The binder covers a surface of the NlpB/DapX lipoprotein from Roseateles where helices and strands present aromatic and aliphatic side chains, interspersed with acidic ones. All structures and outcomes described here are computed, and none has been measured in an experiment.

Target sequence: MSSAAKPAAILALALAMQACSDGYPAEDLPPLSPFDMSNLQRLTALNQLGATAHRDRQWSFEQVSGCRLELQYKRKGVRAVKQAIELERSIRLDVAFDEPDGTFDVHVMAGDEPNAPPVATLLESAKWTHAVQAELLLQLLARDCEPA

Starting minibinder, 94 residues: QEYIPVEGVKKLNPMIYFIIEGNGIFEALLRSKDDKPLVSVKAKLEPDGSVDIEIKIMSKIKKEEKEEILKVAEKIAEKGVEKLKERKKEEEKQ

In this design, the initial lead, binder Ile19, Glu21 and Ile25 rest against target Val132, Leu136 and Phe35, respectively. Binder Glu27, Leu29, Pro37 and Met58 together cover a stretch that includes target Trp128, Phe104 and Phe97. Binder Lys36 and Lys56 form salt bridges with target Glu99 and Asp94.

## Mutant 1: position 27

According to the model, p.Glu27Val likely has little effect on binding. On the binder's second strand, glutamate lies against target Trp128 and Val132, close to the similarly charged Glu135. Valine keeps both contacts and removes the charge, but the binder resettles, its Lys42 pairing with target Glu135 and its Glu21 leaving target Leu136. These changes may offset one another, and the substitution is not kept.

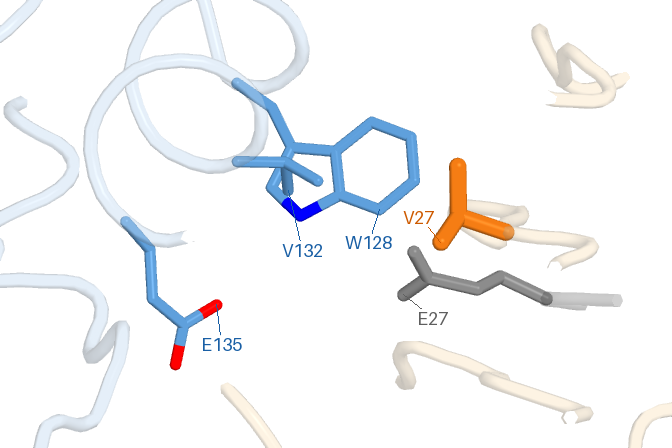
Binder p.Glu27Val beside target Trp128, Val132 and Glu135, with the old side chain gray, the new one orange and target residues blue. In every panel, a dashed line is a polar contact in that particular model; a bond that most other predictions lack is treated as absent in the text.

## Mutant 2: position 56

Where p.Lys56Phe is made, predicted affinity falls sharply. Lysine on the fourth strand pairs with target Asp94, a salt bridge that phenylalanine cannot form. Losing that pairing is a plausible cause, although the mutant cannot be placed reliably enough to inspect its contacts. Lysine stays.

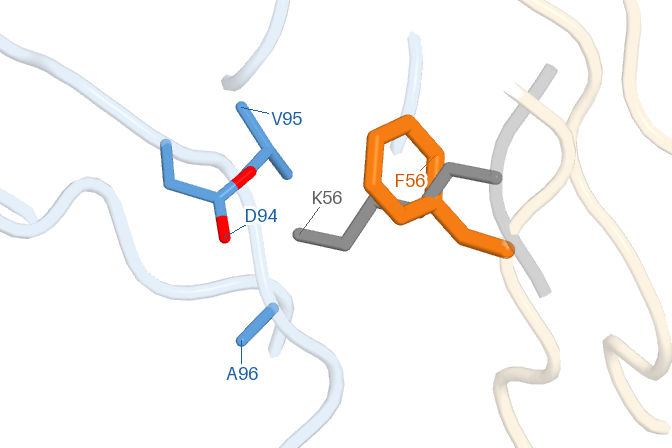
Binder p.Lys56Phe with target Asp94, Val95 and Ala96.

## Mutant 3: position 2

In the p.Glu2Phe mutant, the binder's modelled hold is essentially unchanged. This loop glutamate has no lasting partner, whereas phenylalanine reaches target Tyr24 and Pro25, and binder Tyr17 settles against target Trp128. The added contacts bring no evident benefit, so the starting design remains the current lead.

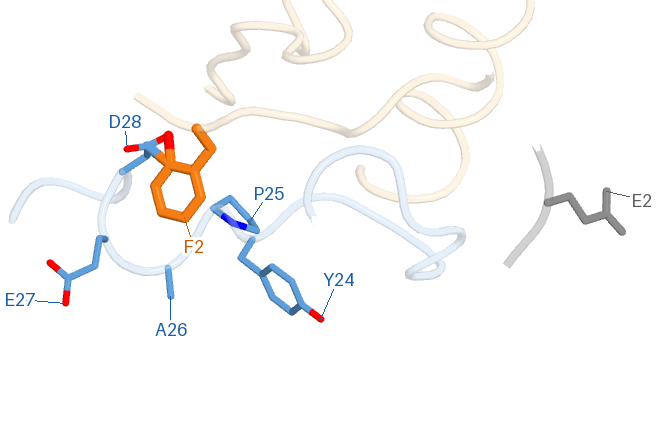
Binder p.Glu2Phe near target Tyr24 and Pro25, with the old binder superimposed on the new pose.

## Mutant 4: position 28

The computed verdict on p.Ala28Asn is that it strongly destabilizes binding. Both side chains, on the second strand, only graze target Trp128, so the contacts do not explain the loss. The larger, polar asparagine may disturb the binder's own sheet, and it is discarded.

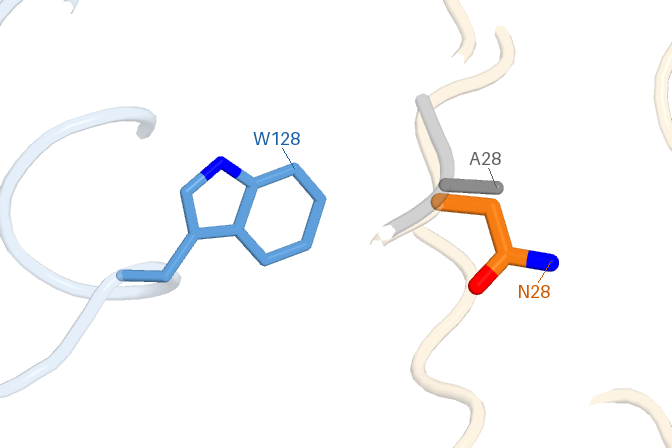
Binder p.Ala28Asn beside target Trp128.

## Mutant 5: position 79

In a word, the prediction for p.Lys79His is neutral. Neither lysine nor histidine at this site on the binder's helix engages the target consistently, which probably explains the indifference. The current lead stands.

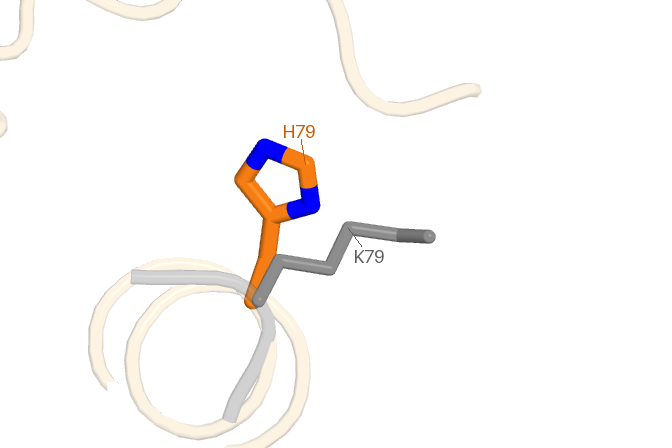
Binder p.Lys79His, with the old binder superimposed on the new pose and no target residue near enough to draw.

## Mutant 6: position 18

The model suggests that p.Phe18Tyr leaves binding much as it was. Phenylalanine on the first strand has no regular partner. Tyrosine meets target Leu29, Trp128, Thr129 and Gln133 and hydrogen-bonds to the last, while binder Glu21 loses target Leu136. A new hydrogen bond may do little more than replace one made with water. Phenylalanine is retained.

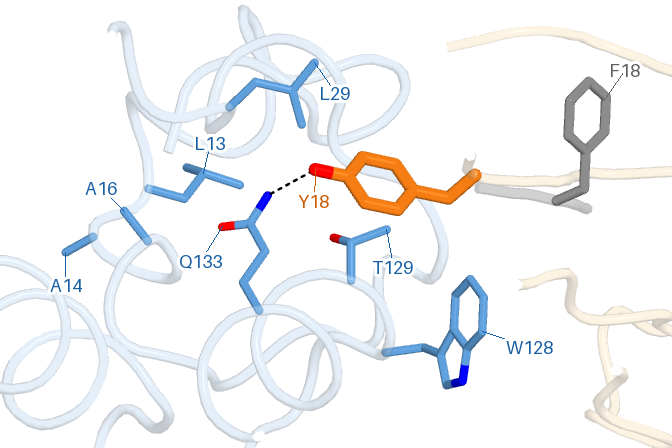
Binder p.Phe18Tyr among target residues including Leu29, Trp128, Thr129 and Gln133.

## Mutant 7: position 21

With p.Glu21Phe, predicted affinity climbs. Glutamate on the first strand contacts only target Leu136, whereas phenylalanine also lies against target Pro34, Phe35, Val132 and Gln133. This largely nonpolar patch probably suits an aromatic ring better than a carboxylate, which is costly to withdraw from water. Binder Phe18 also gains contact with target Cys20. This mutant becomes the current lead.

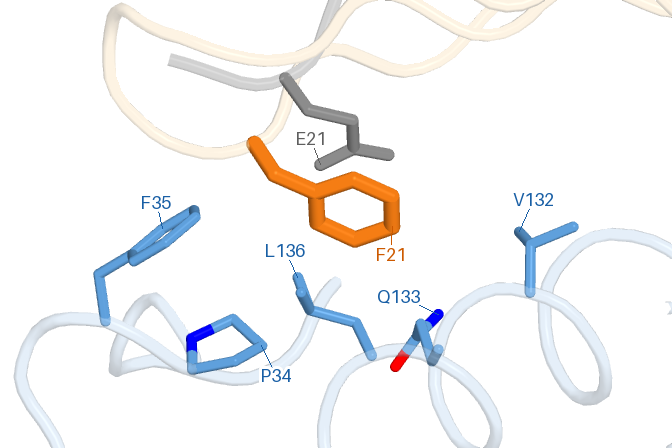
Binder p.Glu21Phe with target Pro34, Phe35, Val132, Gln133 and Leu136.

## Mutant 8: position 18

In the p.Phe18Ile mutant, the computed hold is about that of the new lead. Isoleucine gives up the ring's contact with target Cys20 and merely brushes target Ala12, Leu15, Asp22 and Trp128, while binder Phe21 parts from target Phe35. A ring at position 18 appears dispensable, but the substitution is not adopted.

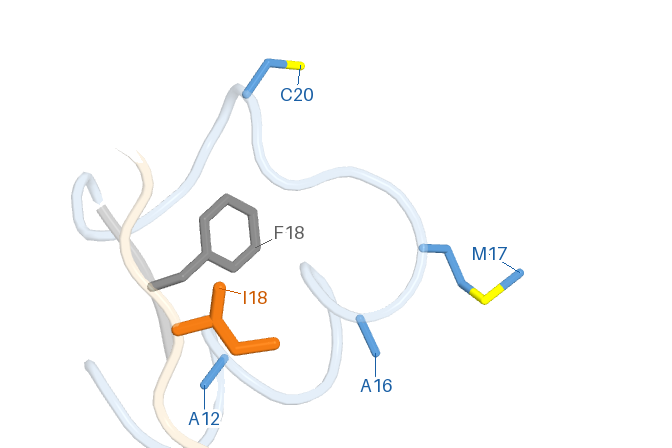
Binder p.Phe18Ile near target Ala12, Ala16, Met17 and Cys20.

## Mutant 9: position 37

The substitution p.Pro37Tyr is predicted to be destabilizing for binding. The loop proline sits against target Phe97 and Phe104, while tyrosine finds no stable partner. Among other rearrangements, binder Leu38 takes over those two rings and binder Phe21 loses target Phe35. Proline's compact, rigid ring may shape the loop to fit this surface, and it stays.

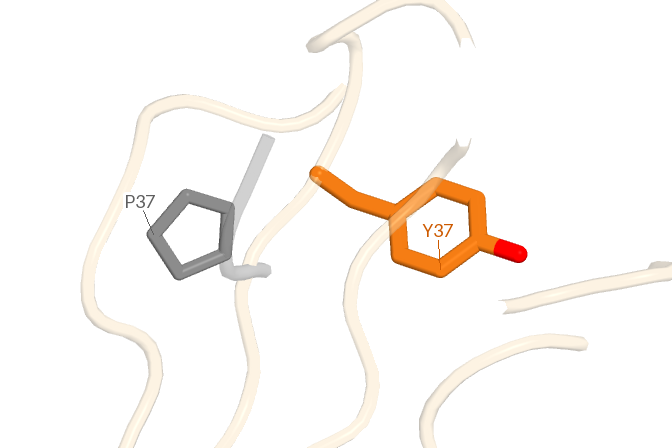
Binder p.Pro37Tyr, with the old binder overlaid on the new pose and no target residue within drawing range.

## Mutant 10: position 79

Neutral best sums up the prediction for p.Lys79Arg. In the current lead, this helix lysine skims target Met17; arginine keeps the charge but makes no persistent contact. Binder Phe21 trades its contact with target Phe35 for a backbone hydrogen bond to target Ser33, perhaps an even exchange. The lead is unchanged.

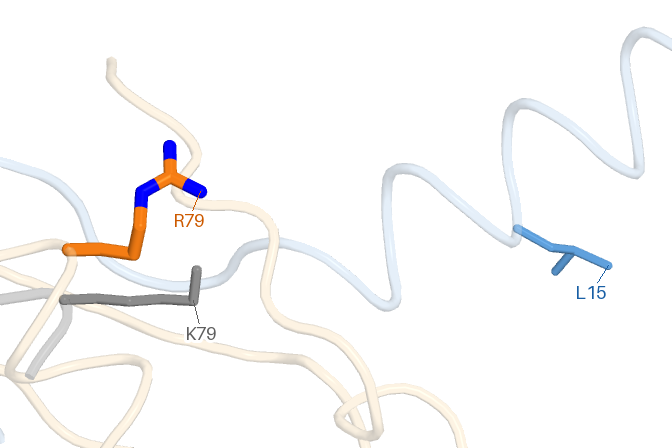
Binder p.Lys79Arg near target Leu15.

## Mutant 11: position 83

By the model's account, p.Lys83Glu likely makes no real difference to binding. Neither side chain at this helix position holds on to the target, which may be why even a charge reversal is tolerated. It is not carried forward.

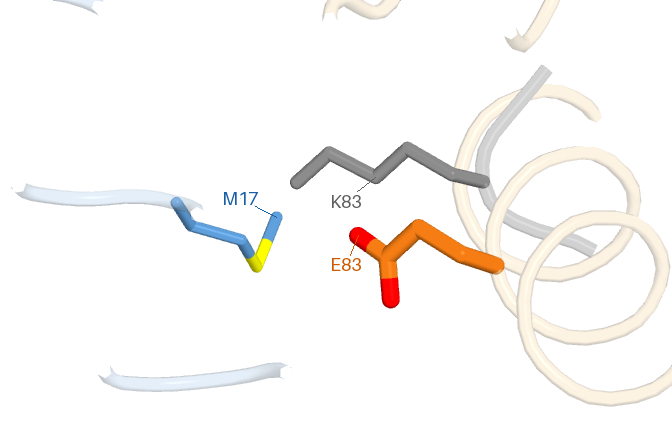
Binder p.Lys83Glu near target Met17.

## Mutant 12: position 4

Where p.Ile4Met is made, computed affinity is preserved. Neither loop side chain has a consistent target partner. Binder Phe21 slips away from target Pro34 and Phe35, suggesting some freedom in how that ring sits. Isoleucine remains.

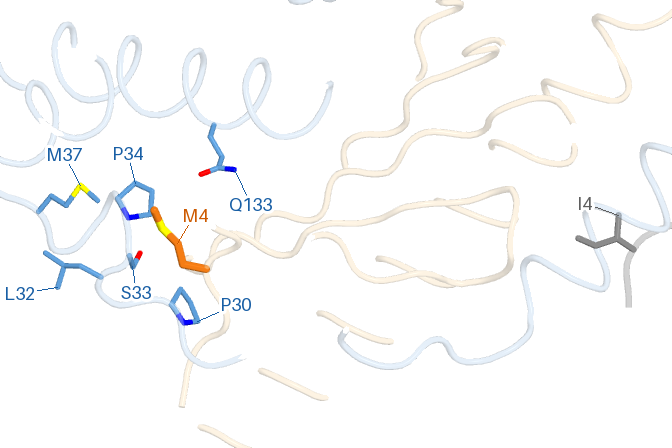
Binder p.Ile4Met near target Pro30, Leu32, Ser33 and Pro34, with the old binder overlaid on the new pose.

## Mutant 13: position 79

The predicted hold of the p.Lys79Gly mutant is about the same as the lead's. The glancing contact with target Met17 disappears, binder Phe18 and Phe21 leave target Cys20 and Phe35, and binder Glu54 moves away from the like charge of target Asp94. Lysine is kept, although this helix position seems to need no side chain for binding.

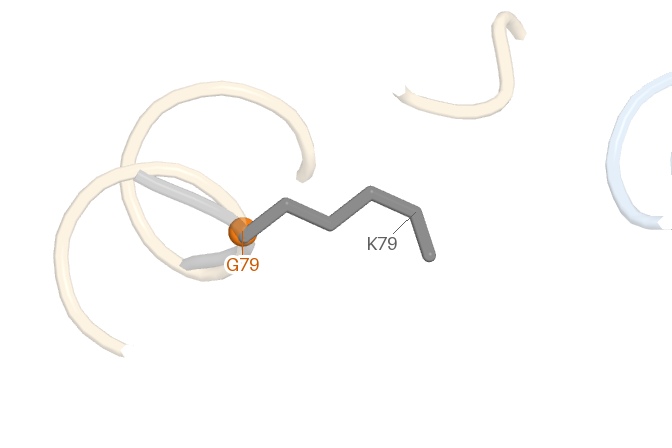
Binder p.Lys79Gly, with the old binder superimposed on the new pose and no target residue close enough to show.

## Mutant 14: position 36

For p.Lys36Arg, the modelled verdict is neutral for binding. Arginine reproduces the loop lysine's salt bridge with target Glu99, so either positive group appears to serve. Binder Phe18 and Phe21 again lose target Cys20 and Phe35 without evident cost. The current lead stands.

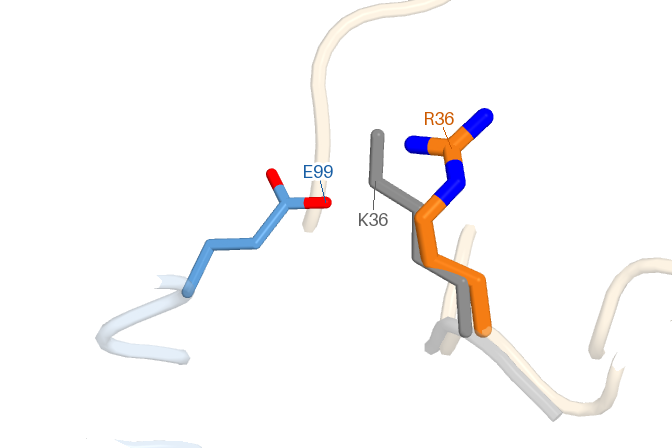
Binder p.Lys36Arg beside target Glu99.

## Mutant 15: position 36

Put in one word, the predicted result of p.Lys36Phe is worse. The ring leans against target Phe97 and Glu99 but cannot form the salt bridge. Binder Phe18 also loses target Cys20, yet that happens harmlessly with arginine, so the missing charge is the likelier cause. The substitution is dropped.

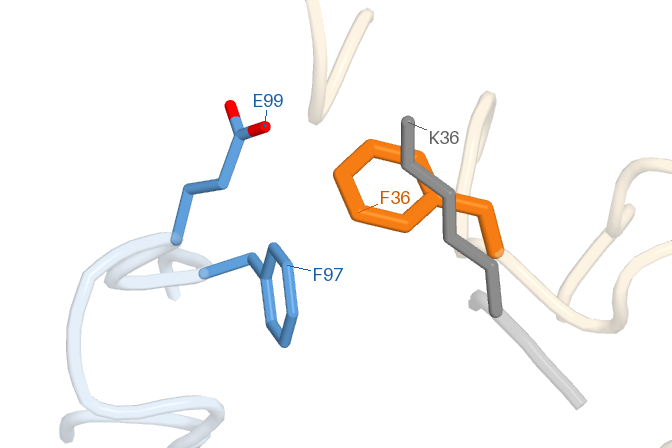
Binder p.Lys36Phe with target Phe97 and Glu99.

## Mutant 16: position 24

From what the model says, p.Gly24Arg likely enhances binding. Glycine on the second strand makes no sustained contact, whereas arginine reaches target Phe35, and its long chain and flat, charged tip may suit that aromatic ring. Binder Ile25 also gains target Leu136, and binder Glu54 moves clear of target Asp94, so part of the benefit may be indirect. This mutant, which retains Phe21, becomes the current lead.

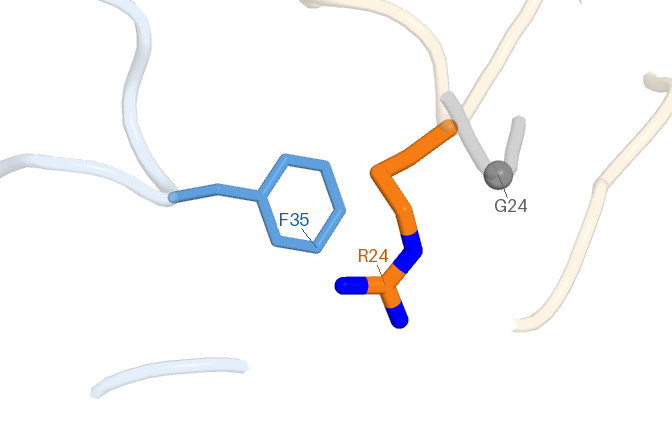
Binder p.Gly24Arg beside target Phe35.

## Mutant 17: position 27

When p.Glu27Val is made in this lead, predicted affinity drops steeply. Glutamate lies against target Trp128 and Val132, but valine scarcely reaches Trp128, and the binder adopts a different placement. The same substitution is neutral in the starting design, so with binder Phe21 and Arg24 present, the fit may depend more on glutamate's longer reach. Valine is rejected.

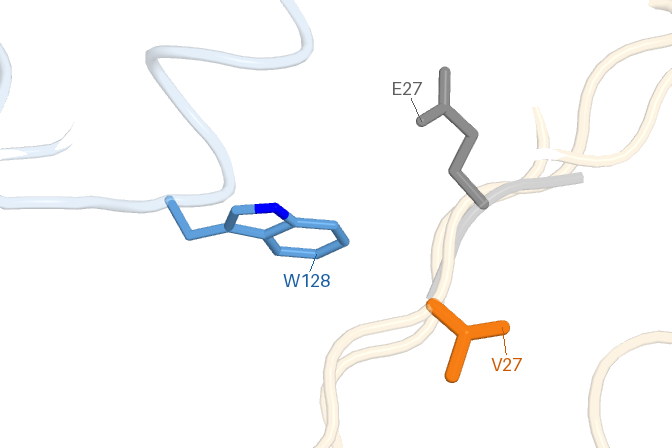
Binder p.Glu27Val near target Trp128, with the old binder overlaid on the new pose.

## The resulting design

The best design overall carries p.Glu21Phe and p.Gly24Arg. It is predicted to bind far better than the starting design, and its interface is modelled with confidence.

Final sequence: QEYIPVEGVKKLNPMIYFIIFGNRIFEALLRSKDDKPLVSVKAKLEPDGSVDIEIKIMSKIKKEEKEEILKVAEKIAEKGVEKLKERKKEEEKQ

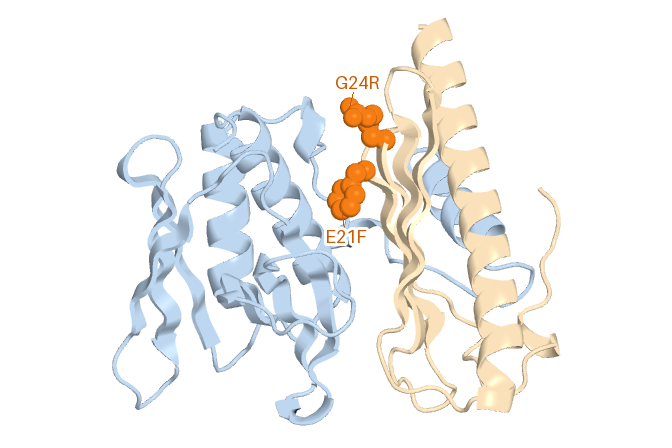
The whole final complex, with the target pale blue, the binder pale orange and the substituted binder side chains Phe21 and Arg24 as orange spheres.

The predictions favor a binder that covers this target's nonpolar patches and pairs with nearby acids. An aromatic ring suits binder position 21, facing target Pro34, Phe35, Val132, Gln133 and Leu136, with a long arginine at position 24 against target Phe35. Compact proline suits binder position 37, against target Phe97 and Phe104. Binder Tyr17, Ile19, Ile25, Leu29 and Met58 supply further hydrophobic contact, although no mutant tests them. Positive charge is favored opposite target Glu99, as lysine or arginine at binder position 36, and opposite target Asp94, as lysine at position 56.

The same predictions argue against replacing either of those lysines with phenylalanine, or placing tyrosine at binder position 37 or asparagine at 28. In the final design they also favor keeping binder Glu27 over valine, despite the nearby charge of target Glu135. The substitutions tried at binder positions 2, 4, 18, 79 and 83 offer no clear predicted gain, even where they add contacts.